# A nanobody against an anti-anti-sigma factor

We began with a nanobody modelled against a largely helical face of its target, an anti-anti-sigma regulatory factor from Acidobacteriota.

Starting nanobody: QVQLVESGGGLVQAGGTLKLSCAASGSAFDFLMRAWYRQAPGKQRELVASIILLRLKYYADSVKGRFTISKDNAENTLYLRMNSLKPEDTAVYYCKAITLIGGTAEDYWGQGTQVTVSS

Target: MERLPSGGRQEPPGMTEAAVVYAGNYLNRLSGERIERECRLRLEAGCRTLIVNFRDTELVNSIGISILLGIIDIAQQYNASVTFAEVNAQTAALFEMLGLTRYVSLVQGESATNGPRPIWPMDC

The binder's CDR1 laid L32 and M33 against target L98. Its CDR2 gathered I52, L53, R55 and L56 around target L69, while CDR3 covered target L94 and M97 and reached target Q90 through the backbone of binder G103. Numbering is sequential along each chain, without an antibody scheme.

Nothing was measured in a lab: a prediction model computed every structure and judged every outcome. Each round mutated the best binder so far, the reference, and was compared with it.

## The loops over the helical face

Round 1 combined L53V and I98F, and the design was far less likely to bind, by the model. Binder L53 had rested on target I65, S66 and L69, and binder I98 on target M97 and L98. No reliable pose emerged, so we can only suspect a gap under valine or crowding by phenylalanine.

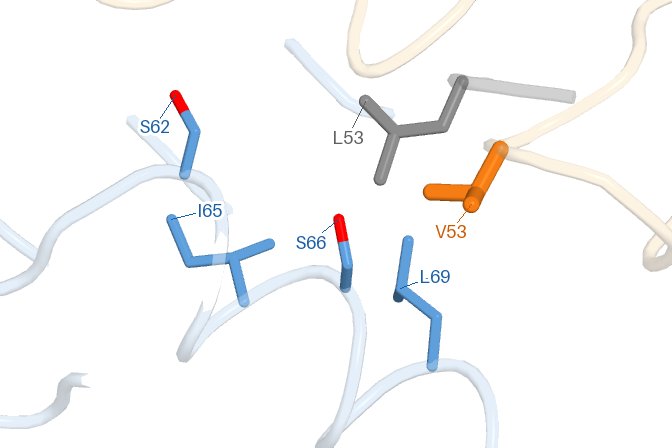
L53V beside target S62, I65, S66 and L69, with the old side chain gray, the new one orange and the target's residues blue. Here and below, any dashes link polar atoms that lie close in one sampled model; the description keeps to bonds found in a majority of the models.

Round 2, R55N with G103L, underperformed in silico. Binder R55 had hydrogen-bonded to the backbone of target S66 and leaned on target L69. Asparagine may be too short for that, and leucine may restrict CDR3 where glycine met target Q90, but the model could not place the mutant with confidence.

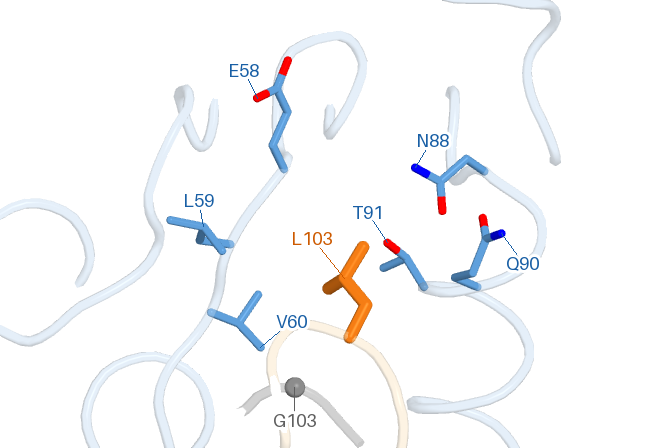
G103L near target L59, V60 and Q90.

In round 3, L32M and G103I were computed to be unfavorable. Methionine kept the leucine's contacts with target S62, I65 and L98. Binder I103 lost the hydrogen bond to target Q90 and found no lasting partner, making it the likelier cause.

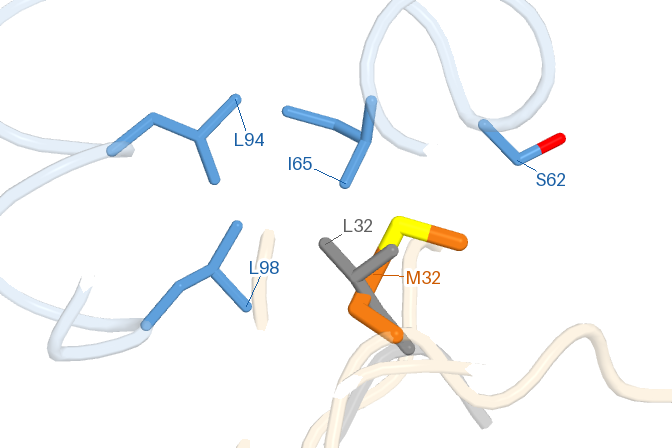
L32M among target S62, I65, L94 and L98.

Round 4 brought L32F and R55Q, giving what was expected to be a much weaker binder. The pose was too uncertain to read. An aromatic ring might crowd target I65 and L98, while glutamine lacks the reach that arginine had toward target S66.

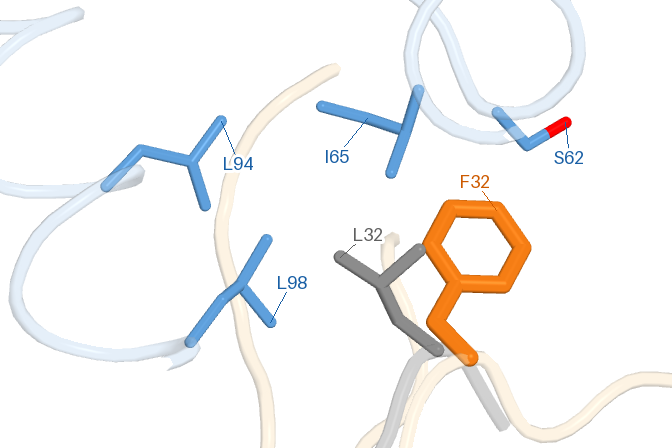
L32F among target S62, I65, L94 and L98.

Round 5 paired L56Y with D107F and underperformed heavily in silico. Binder L56 had touched target L69 and Y103, and binder D107 had lain against target M97. The new rings may have been too bulky, though no dependable pose was available to show it.

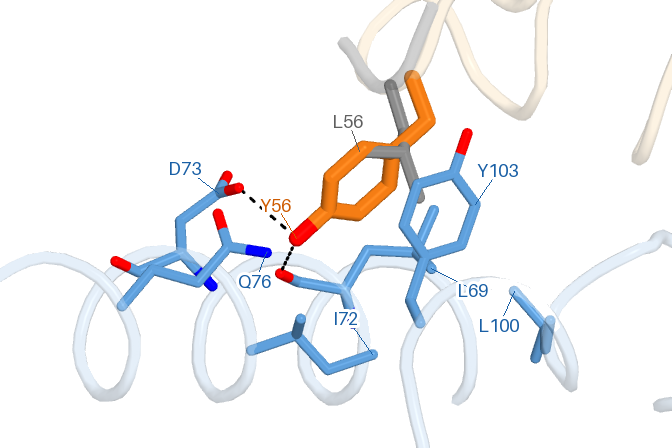
L56Y near target L69, I72 and Y103.

Round 6 tried I98L and G103S, which were computed to be about neutral. The new leucine still covered target M97 and L98, and serine kept the backbone hydrogen bond to target Q90 while adding another. Elsewhere, binder L32 left target I65 and binder D107 left target M97, perhaps offsetting that gain. The starting design remained the reference.

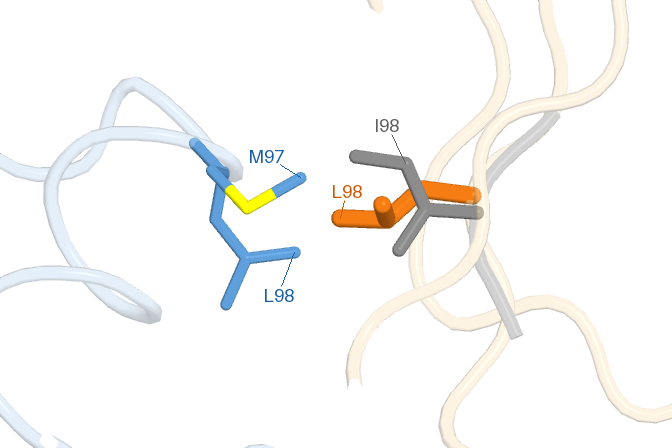
I98L against target M97 and L98.

## Around target L98, Y103 and S66

In round 7, L32I and Y58Q made the design more likely to bind, by the model. Isoleucine preserved the packing on target S62, I65 and L98. Binder Y58 had simply rested on target R102, whereas glutamine hydrogen-bonded to it and lay against target Y103. An amide is a natural partner for arginine and may explain the gain, although neither mutation was tested alone. Both entered the reference.

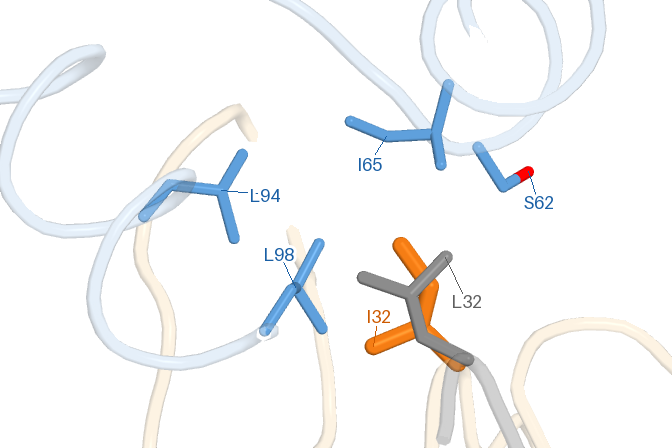
L32I among target S62, I65, L94 and L98.

Round 8 joined L53Q to G103L and was computed to be strongly unfavorable. Binder residue 53 traded target I65 for target S62, giving up a hydrophobic partner. Binder L103 spread over target E58, V60 and Q90 but lost glycine's hydrogen bond. New hydrogen bonds formed elsewhere, yet binder Q58 slipped off target Y103 and binder D107 off target M97. The added contacts apparently could not replace the old ones.

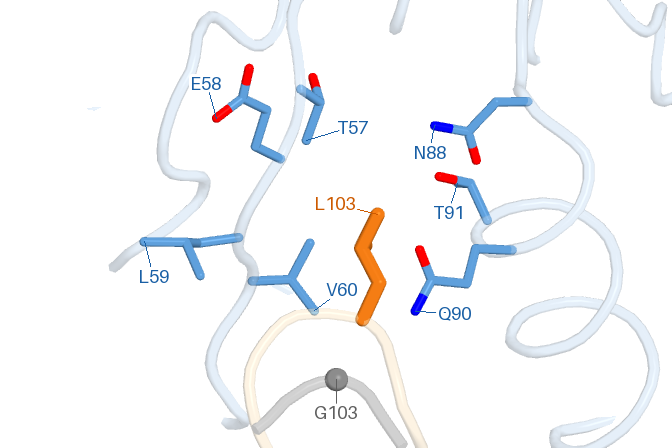
G103L beside target E58, L59, V60 and Q90.

Round 9 changed neighbors in CDR1, M33L and R34L, and outperformed the reference in silico. Binder residue 33 stayed on target L98, and residue 34 had no stable target contact before or after. Binder Q58 gained a hydrogen bond to the backbone of target L98, although binder K64 came near the similarly charged target R102. The leucines may have helped indirectly by reseating the loops, and both were carried forward.

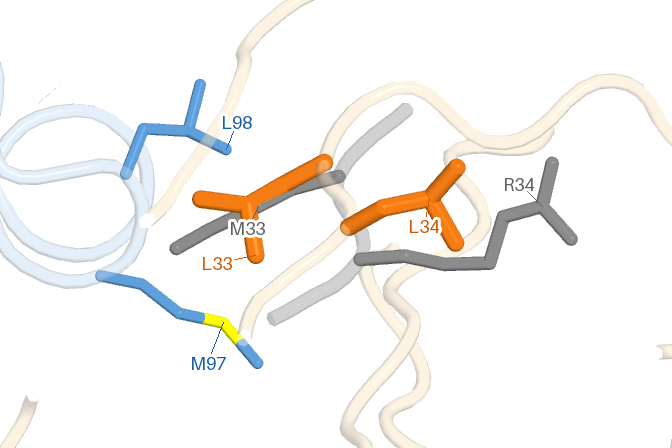
M33L and R34L with target M97 and L98.

With L53Y and D107Y, round 10 was expected to yield a far weaker binder. Binder L53 had fitted against target I65, S66 and L69, while binder D107 only grazed target M97. Position 53 thus seemed to have more to lose, but the mutant's placement was too uncertain to confirm that.

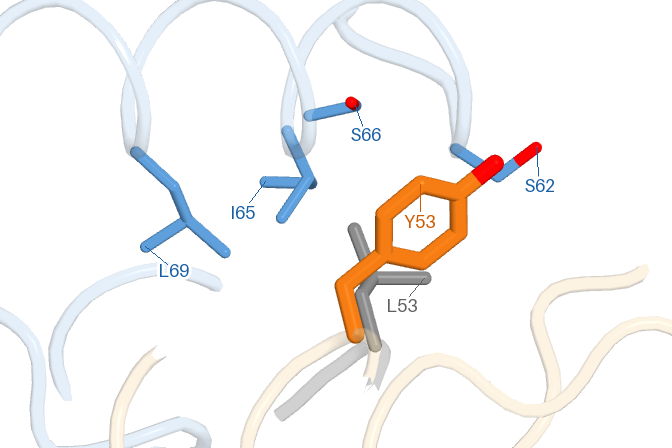
L53Y beside target S62, I65, S66 and L69.

Round 11, L33N with G103Q, left the design much less likely to bind, by the model. Asparagine still touched target L98, setting a polar amide against a hydrophobic side chain, and binder Q58 lost its bond to that residue's backbone. Binder Q103 hydrogen-bonded to the backbone of target V60, but the bond to target Q90 disappeared. Either change could have been costly.

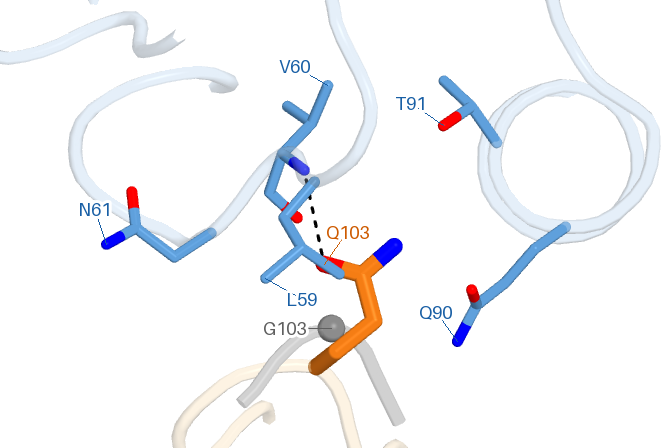
G103Q near target L59, V60 and Q90.

## CDR1 and CDR3 near target M97

Round 12 introduced F29S and I98L and performed about like the reference in silico. Binder residue 29 made no persistent target contact in either form, and leucine covered target M97 as isoleucine had. The two isomers again looked interchangeable here. Neither mutation was kept.

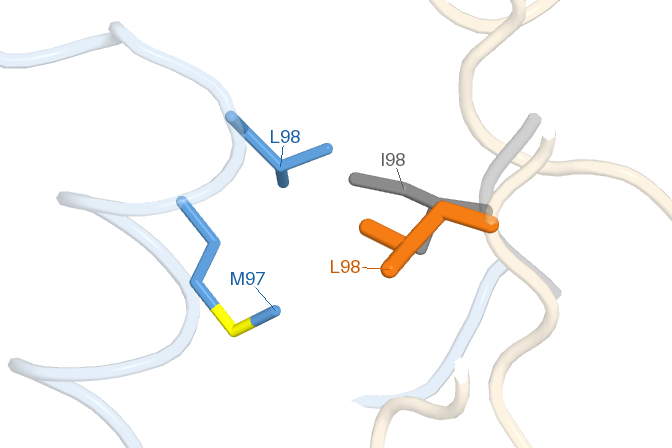
I98L beside target M97 and L98.

Round 13 combined F31I with D107E, and the result was expected to be a stronger binder. Where aspartate had only brushed target M97, glutamate packed against it, plausibly thanks to its extra methylene. Binder residue 31 had no regular target partner either way, though it might have influenced the shape of CDR1. This design became the reference.

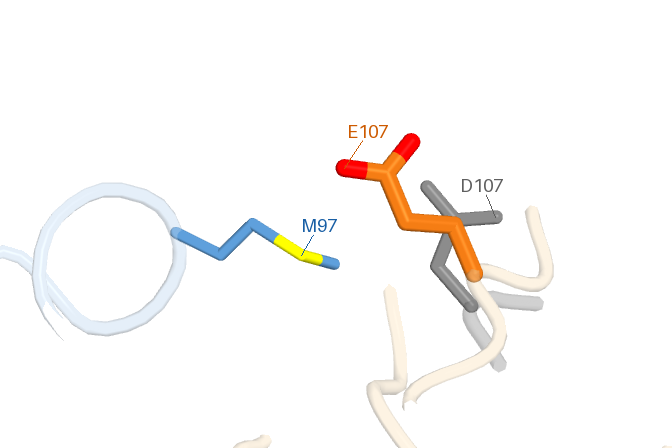
D107E next to target M97.

In round 14, I32V and G102D left binding about as likely as before, by the model. The smaller valine touched target S62 in place of target L98, and binder D102 merely skimmed target L59, as glycine had. Both positions seemed to allow some latitude, and the reference stood.

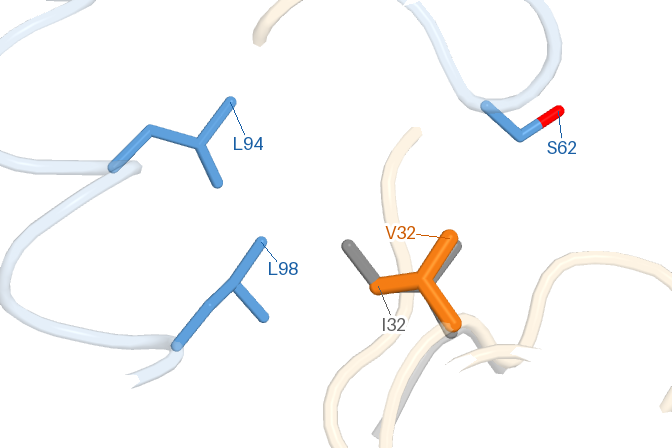
I32V near target S62, L94 and L98.

## The CDR2 flank and the CDR3 tip

Round 15 tested R55V with G103Q, a pair computed to be unfavorable. Valine stayed on target L69 but could not make arginine's hydrogen bonds to the side chain and backbone of target S66. Binder Q103 kept its backbone bond to target Q90 and added packing on target L59, so the lost arginine is the more obvious suspect.

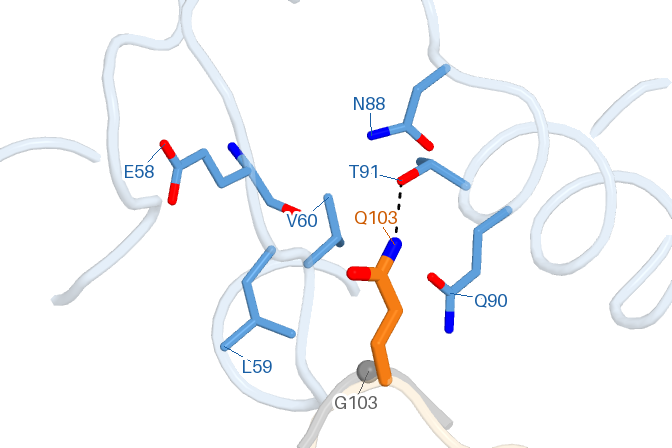
G103Q beside target L59, V60 and Q90.

K57A and G103I, in round 16, underperformed in silico. Binder K57 had scarcely met target Y103, and alanine bonded to it through the backbone. However, binder I103 exchanged the hydrogen bond to target Q90 for packing on target L59, and binder E107 came off target M97, suggesting that CDR3 had shifted.

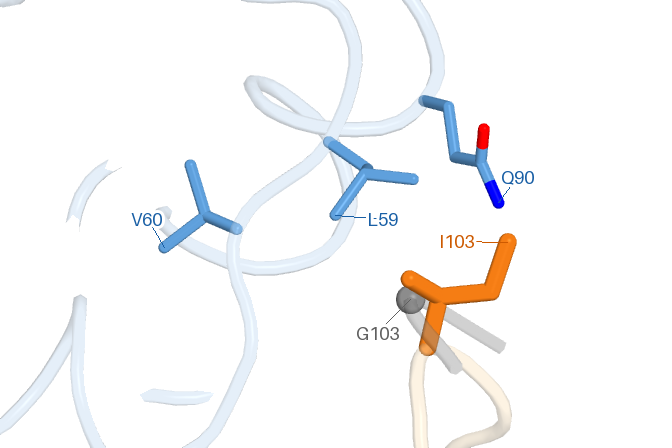
G103I with target L59, V60 and Q90.

Round 17 put I98V alongside G103I, and this design was expected to be a much weaker binder. Binder I103 again sat on target L59 without the bond to target Q90. Valine kept target M97 and even reached target L98, so the contacts do not explain why this loss was so large.

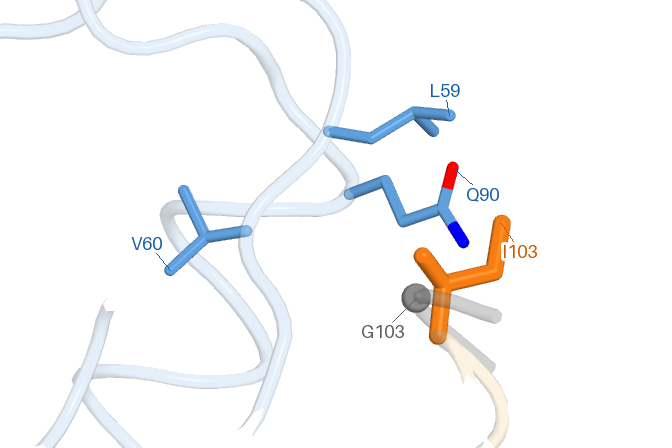
G103I near target L59, V60 and Q90.

Round 18, Y59W with A105P, was computed to make little difference. Binder residue 59 went from a glancing touch on target R102 to a backbone hydrogen bond, and proline added target L94 to alanine's contact with target M97. Why these additions brought no gain is unclear, and they were not retained.

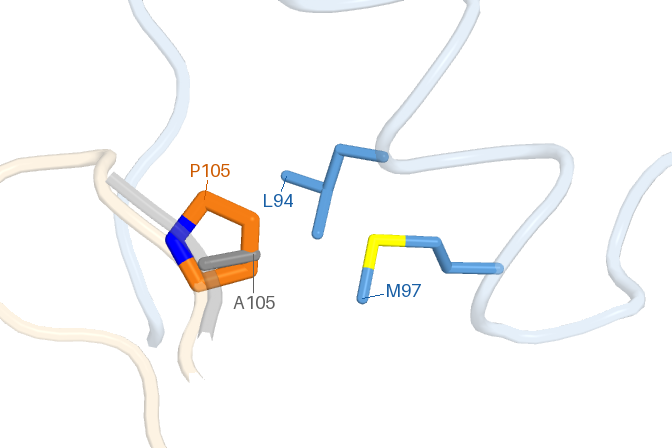
A105P against target L94 and M97.

## The whole interface

The best design was the reference from round 13, carrying F31I, L32I, M33L, R34L, Y58Q and D107E. It far outperformed the starting nanobody in silico, and its interface was predicted with confidence.

Final nanobody: QVQLVESGGGLVQAGGTLKLSCAASGSAFDIILLAWYRQAPGKQRELVASIILLRLKQYADSVKGRFTISKDNAENTLYLRMNSLKPEDTAVYYCKAITLIGGTAEEYWGQGTQVTVSS

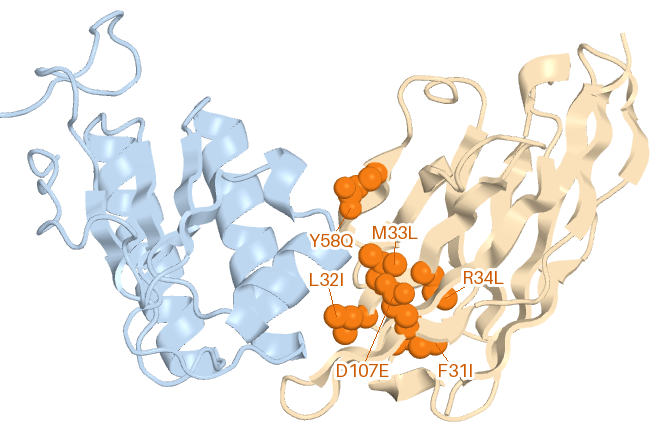
The final complex, with the target pale blue, the binder pale orange and side chains that differ from the start as orange spheres.

So what does this target want? The predictions favored medium-sized aliphatic side chains over its hydrophobic helices. Binder I32, L33 and I52 covered target L98, binder L53 met target I65, and binder I52 and L56 met target L69. In CDR3, binder L100 lay on target L94, while binder I98, A105 and the long side chain of E107 gathered on target M97.

Around that patch, they favored specific hydrogen bonds: binder R55 to target S66, binder Q58 to the backbone of target L98, and the backbone of binder G103 to target Q90. That last position seemed to need a small residue, since serine was tolerated but every larger replacement came in a losing design.

The predictions argued against replacing binder L53 or R55, putting a polar residue at binder position 33, or placing aromatic rings at binder positions 32, 56, 98 and 107. Because the mutations always came in pairs, each of these single-position lessons remains an inference.